Changes to a minibinder against TusB/DsrH

The target is the sulfur relay protein TusB/DsrH from Haemophilus.

Target sequence: MLYTFSQAHYSVAELNHWFAGLTADDAVVLWQDGVYLPLHHPTLLPLSGIKLFALEPDVRARGLLERYTELAIEVIDYPALVSVSETYFPQIAL

Starting binder sequence: RAYEFDGGDLTDEEADAILEEAAEELGELVEAARSIPDPDERRRKKRRLALMLYARMYFEKLNQ

Predicted complex (target, then binder):
Amino acid sequence: MLYTFSQAHYSVAELNHWFAGLTADDAVVLWQDGVYLPLHHPTLLPLSGIKLFALEPDVRARGLLERYTELAIEVIDYPALVSVSETYFPQIAL
Amino acid sequence: RAYEFDGGDLTDEEADAILEEAAEELGELVEAARSIPDPDERRRKKRRLALMLYARMYFEKLNQ
């Protein structure tokens, strides 16, 4: 499955719920305000053994590119995101 | 809160309408998909892009 997180604020309980079910057959994409999640939850992200991406235009629009250079999270463009969606489906948008 | 998007019900006309709406903010991305020379690849890429952008636009409207 492809999990897209769009909000800056989820509770720890919500994040634990979604992350506990993830496998190697899943991918996580942070987009829109979801690109703030690694900053707000540095002990939960990045995810071990899980494909984790952030959408570059959303990271750049929020001035977070430099912050992301210190993170173990792949920053991808829209063409790459489309390719990810071809491998990981259906999408669960959060 | 959680929405599943699998693309089963999008027609080509619905996909084109979503892409046209998205072109106001993401014009280069939409034009890249429209400019694919192979018509079968172009159709597949346009539909996949439209589904993803529909999910993104849904959350933008919901959060307003």

All structures and outcomes described here come from computation, and none has been measured in the laboratory.

What happens when the starting binder takes M52F and R56V, both in helix 3?

Prediction: The pair is computed to be strongly unfavorable, and the starting binder remains the incumbent, the best design so far. Its M52 lies against target W31, L81 and V82, while its R56 contacts target W31, Q32 and Y78 and forms a salt bridge with D58. The mutant cannot be placed reliably on the target, and neither change can be blamed alone.

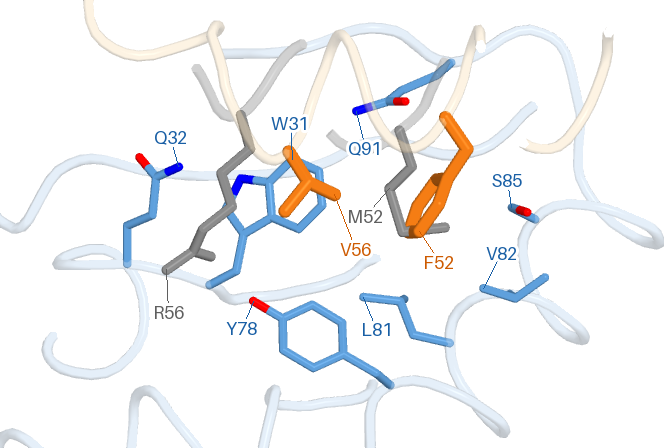
M52F and R56V near target W31, Q32, Y78, L81 and V82, with old side chains gray, new ones orange and target residues blue. The close-ups each come from a single predicted structure, whose polar contacts are dashed; some don't hold up in repeat predictions, and the text doesn't count them.

What does L26W do in the loop after the binder's first helix?

Prediction: L26W is computed to be favorable, and this mutant becomes the incumbent. The leucine rests on target Y78, whereas the tryptophan meets target W31, plausibly a good partner for its broad ring. Binder E28 now reaches target Y78 and binder L29 reaches target L81, although binder F5 and R56 lose touch with target A93 and Q32, respectively.

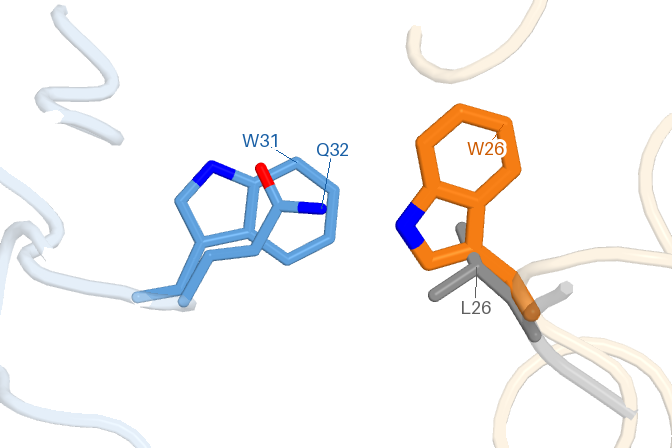
L26W beside target W31 and Q32, with the old binder laid onto the new pose.

How does L51A, in helix 3, fare?

Prediction: L51A is computed to be strongly favorable and is carried forward. The leucine presses against target F89, while the alanine only grazes F89 and Q91. Binder R48 gains contact with target S85, and binder M52 with target T4, though the M52 backbone loses a hydrogen bond to target Q91. The smaller side chain may let the helix settle more comfortably.

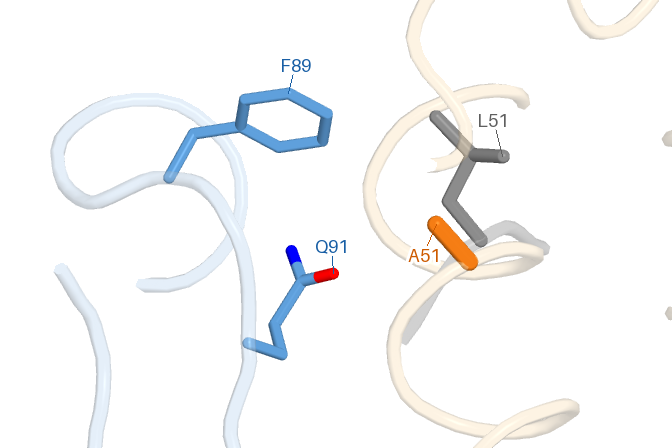
L51A beside target F89 and Q91.

What about E25R in helix 1 together with R56T in helix 3?

Prediction: The combination is computed to be favorable, and both changes join the incumbent. Binder E25 hardly reaches target Q32, but the longer arginine hydrogen-bonds to it. Threonine at 56 stays against target W31, giving up the old arginine's contact with target A93 and hydrogen bonds to target T4, S6 and L94. Those bonds appear dispensable here, but the gain cannot be assigned to either change.

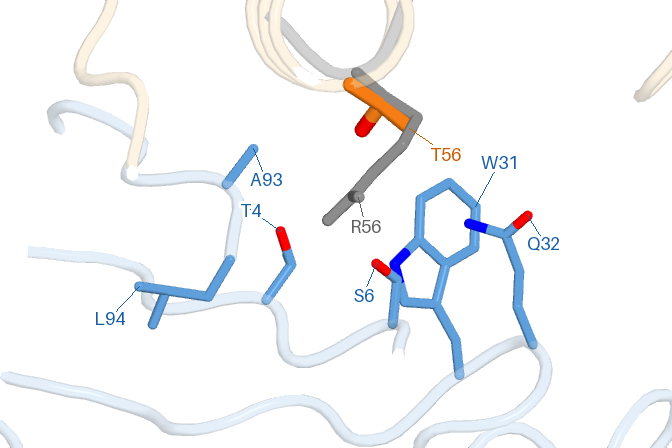
R56T among target T4, S6, W31, A93 and L94.

What does M52F do by itself?

Prediction: M52F is computed to be unfavorable, so methionine stays. Both side chains touch target L2, T4, W31, L81, S85 and Q91. The mutant adds hydrogen bonds to target Q91, but binder A2 parts from target L94 and binder R48 from target S85. Flexible methionine may fit this enclosed site better than a rigid ring.

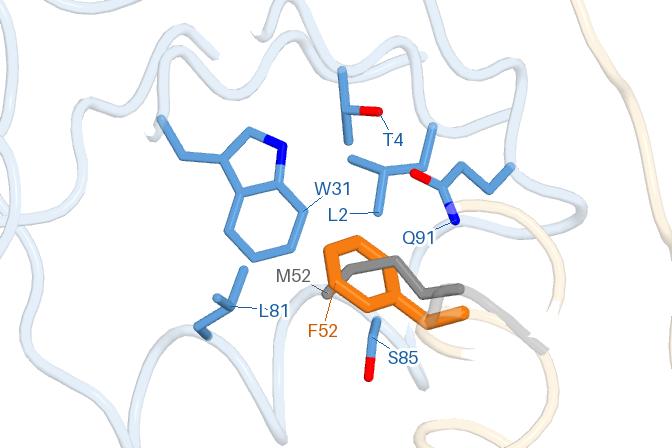
M52F surrounded by target L2, T4, W31, L81, S85 and Q91.

What is the effect of Y58E in helix 3?

Prediction: Y58E is computed to be favorable, giving a new incumbent. Neither tyrosine nor glutamate makes lasting contact with the target, so the contacts do not explain the gain.

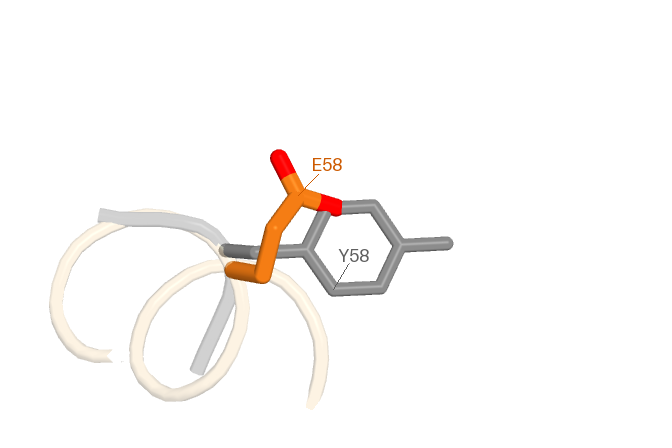
Y58E, with no target residue close enough to be drawn.

How do L53R and T56Y behave together in helix 3?

Prediction: They are computed to be strongly unfavorable, and the incumbent stands. Binder L53 and T56 both lean on target W31, and the mutant has no trustworthy placement. A new charge and a bulky ring may crowd that surface, though their effects cannot be separated.

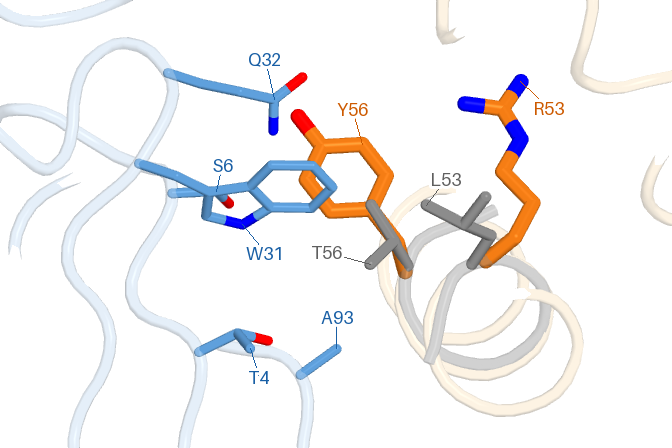
L53R and T56Y near target T4, W31 and Q32, with the mutant laid onto the earlier design's pose.

What follows from A55Y in the same helix?

Prediction: A55Y is computed to be strongly unfavorable and is dropped. Alanine only brushes target Q91 and A93, while tyrosine lies against both and I92. Meanwhile binder D6, R25 and M52 lose interactions with target P90, Q32 and T4, respectively. The ring may act as a wedge, gaining local contact at the expense of the wider fit.

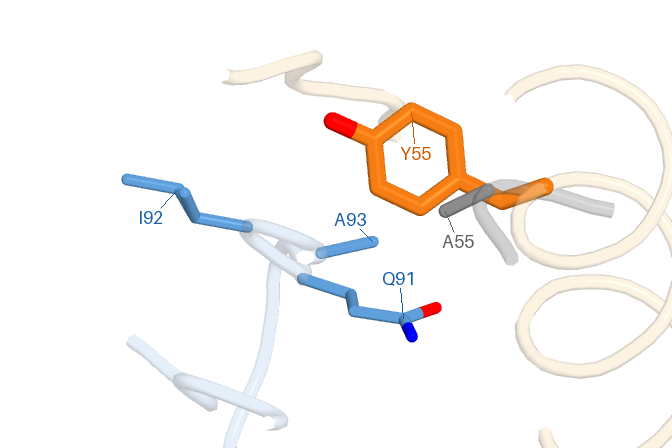
A55Y beside target Q91, I92 and A93.

What if helix 3 carries R48I and E60K?

Prediction: This mutant is computed to be strongly unfavorable, and neither change is kept. Isoleucine touches target S85, E86 and F89, as arginine does. Lysine hydrogen-bonds to target Q32, which the glutamate scarcely reaches, but binder R25 loses its own bond there. Despite gains elsewhere, binder A2 and D6 also leave target L94 and P90. This pair alone cannot show which change is costly.

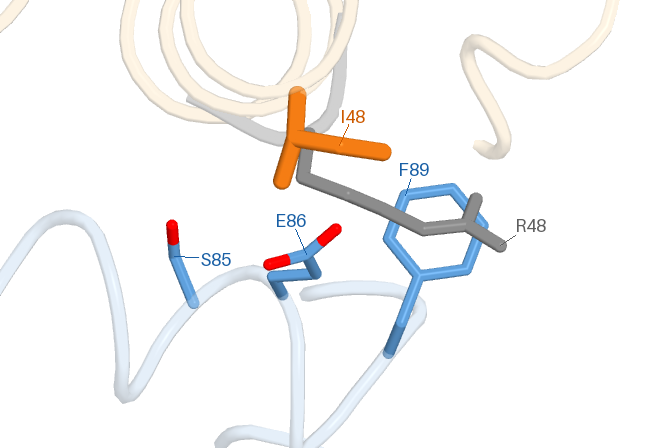
R48I beside target S85, E86 and F89.

How does F5Y in the binder's strand compare with the incumbent?

Prediction: F5Y is computed to be about neutral, and phenylalanine stays. Either residue hydrogen-bonds to target Q91 backbone to backbone, which may be why an extra side-chain hydroxyl matters little.

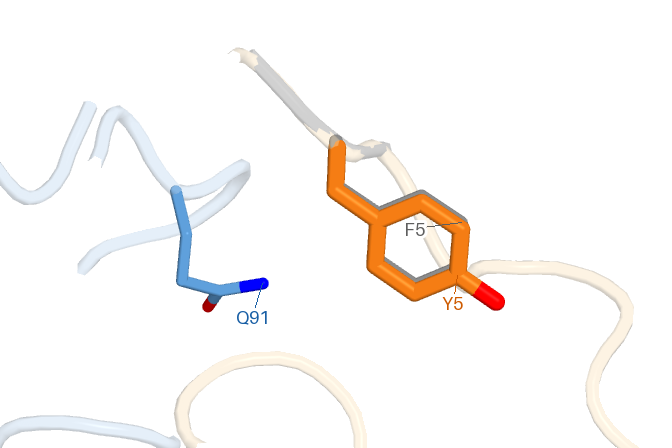
F5Y beside target Q91.

What does A2L do in the binder's opening loop?

Prediction: A2L is computed to be unfavorable and is not retained. Alanine nestles against target W18 and L94, whereas leucine finds no stable contact. Binder R48 gains a hydrogen bond to the backbone of target E86, apparently without compensating. Leucine may be too large for the spot alanine occupies.

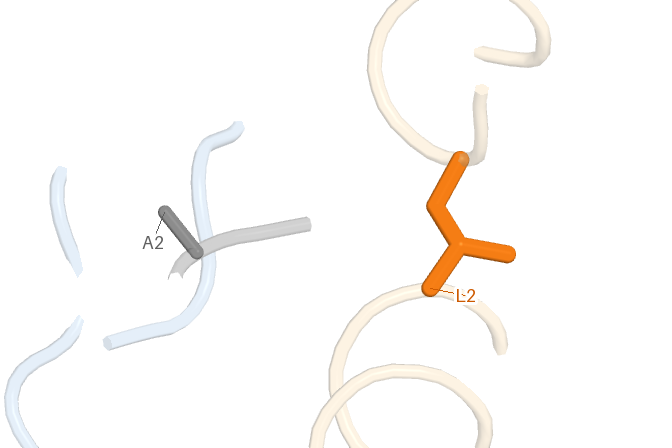
A2L, with the old binder laid onto the new pose and no target residue close enough to be drawn.

What comes of E4I in the strand with F59Q in helix 3?

Prediction: Together they are computed to be roughly neutral, leaving the incumbent in place. Binder position 4 touches target I92 either way. Glutamine at 59 keeps the phenylalanine's contacts with target A93 and L94 but misses Q7. Both changes may be tolerated, or their effects may cancel.

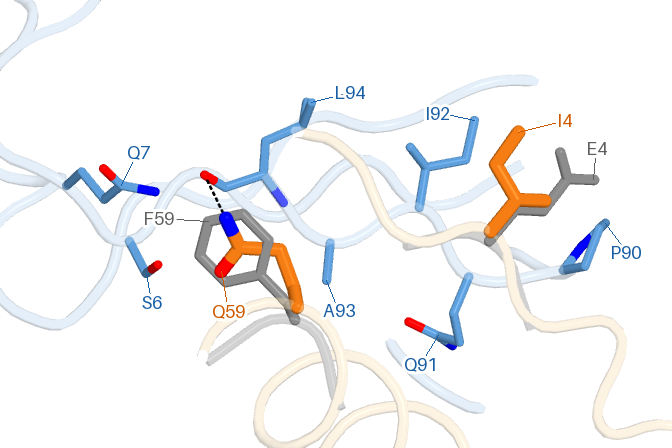
E4I and F59Q near target Q7, I92, A93 and L94.

How do L53P and F59D, both in helix 3, fare?

Prediction: The pair is computed to be strongly unfavorable and is set aside. The incumbent's L53 touches target W31 and its F59 covers target Q7, A93 and L94, but no dependable complex emerges for the mutant. Proline tends to disrupt helices and aspartate is poorly suited to nonpolar surfaces, so either could contribute.

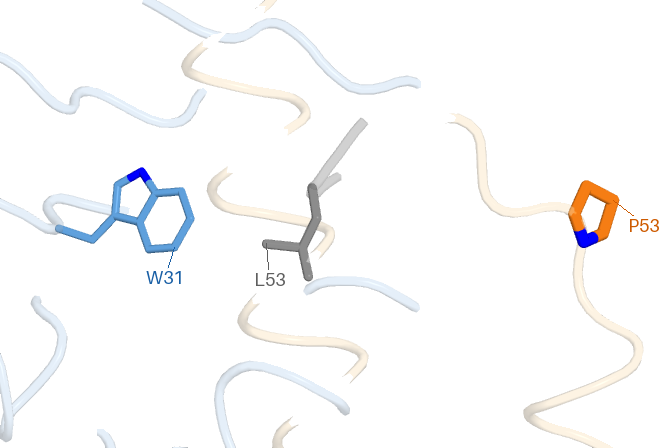
L53P beside target W31, with the mutant laid onto the earlier design's pose.

What about A32L in helix 2 with F59I in helix 3?

Prediction: These changes are computed to be strongly unfavorable, so the incumbent holds. Leucine keeps the alanine's contacts with target Y78 and P79, while isoleucine keeps target A93 and L94 but loses Q7. Binder R25, A33 and K45 lose interactions with target Q32, V82 and S83, respectively. Extra bulk at 32 might lift helix 2, though F59I may share the blame.

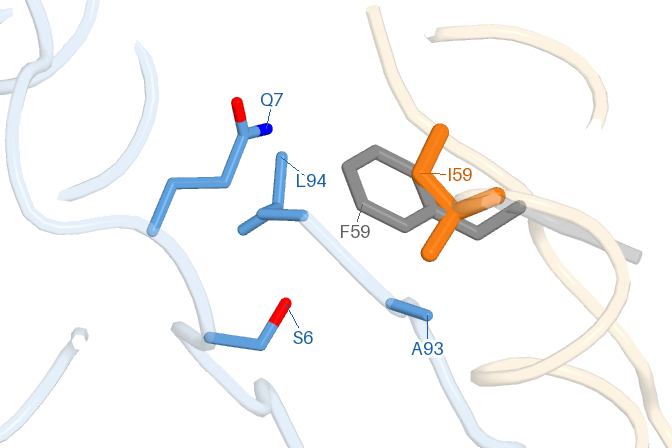
F59I near target S6, Q7, A93 and L94.

What is the effect of L29F in helix 2?

Prediction: L29F is computed to be strongly unfavorable, and leucine stays. The ring still meets target Y78 but trades L81 for V82. Although some contacts form elsewhere, binder W26 leaves target W31, binder A32 leaves target Y78, and binder A2 leaves target L94. The larger side chain seems to disturb how its neighbors sit.

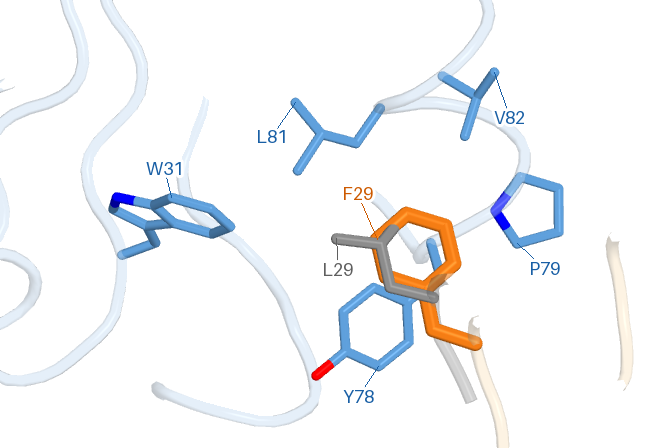
L29F among target W31, Y78, L81 and V82.

How does A32D fare in that helix?

Prediction: A32D is computed to be strongly unfavorable and is discarded. Alanine sits against target Y78 and P79, while aspartate holds no persistent contact. Binder R25, A33 and K45 lose the same interactions as in the mutant containing A32L. This suggests that position 32 has little spare room, with charge a possible further burden.

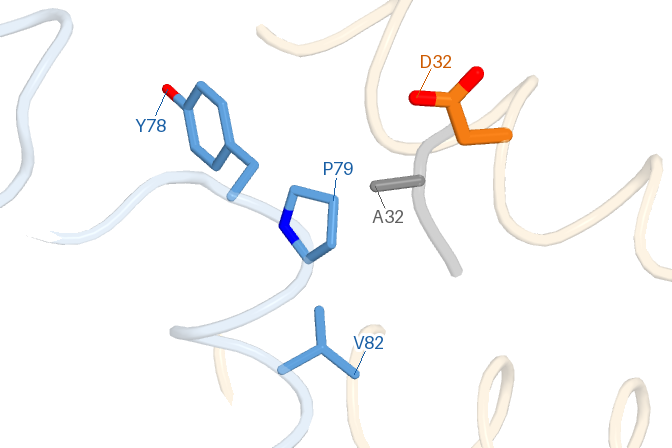
A32D near target Y78, P79 and V82.

What does R48I do by itself?

Prediction: R48I alone is computed to be strongly unfavorable, and arginine stays. Contact with target S85, E86 and F89 persists, and others appear, but binder F5 loses its backbone pairing with target Q91, binder R25 its bond to target Q32, and binder A2 its contact with target L94. A long, positive side chain may suit the area around acidic target E86 better than a branched, nonpolar one. R48I could therefore account for the earlier result with E60K.

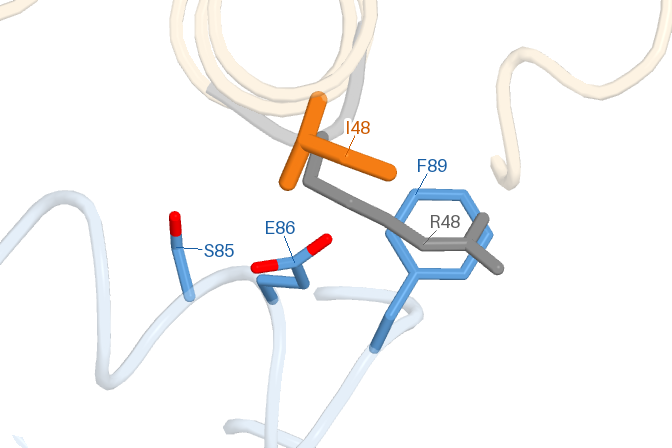
R48I with target S85, E86 and F89.

The best design overall carries E25R, L26W, L51A, R56T and Y58E, a combination computed to be strongly favorable relative to the start, with a confidently predicted interface.

Final binder sequence: RAYEFDGGDLTDEEADAILEEAAERWGELVEAARSIPDPDERRRKKRRLAAMLYATMEFEKLNQ

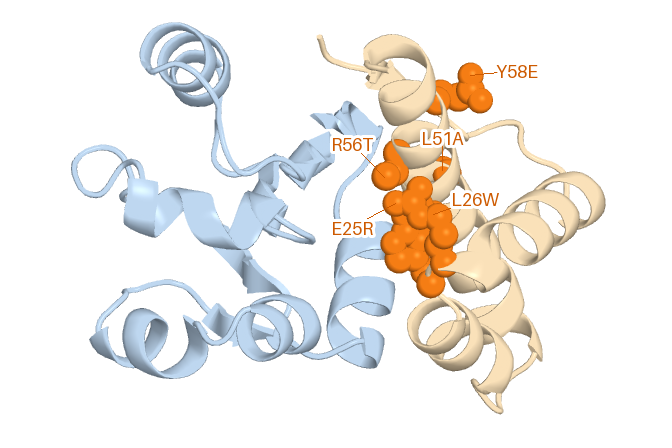
The whole final complex, with the target pale blue, the binder pale orange and side chains that differ from the start as orange spheres.

What does this target want from a binder?

The predictions favor a binder strand whose Y3 and F5 pair through the backbone with target A93 and Q91, beside a largely nonpolar helical face. On that face, they favor flexible methionine at binder position 52, leucine at 29 against target Y78 and L81, and tryptophan in the nearby loop at 26, which joins binder L53 and T56 around target W31. Binder F59 covers target A93 and L94, though glutamine is tolerated there alongside E4I.

Among polar residues, they favor arginine at binder position 48, near the salt bridges from binder R44 and K45 to target E86. Binder R25 and T56 are favored as a pair, and E58 for reasons the contacts leave open.

Alanine is favored at binder positions 2, 32, 51 and 55. The predictions argue against added bulk at those sites, phenylalanine at 29 or 52, aspartate at 32 and isoleucine at 48. Arginine or proline at 53 also looks risky, although that evidence comes only from paired changes.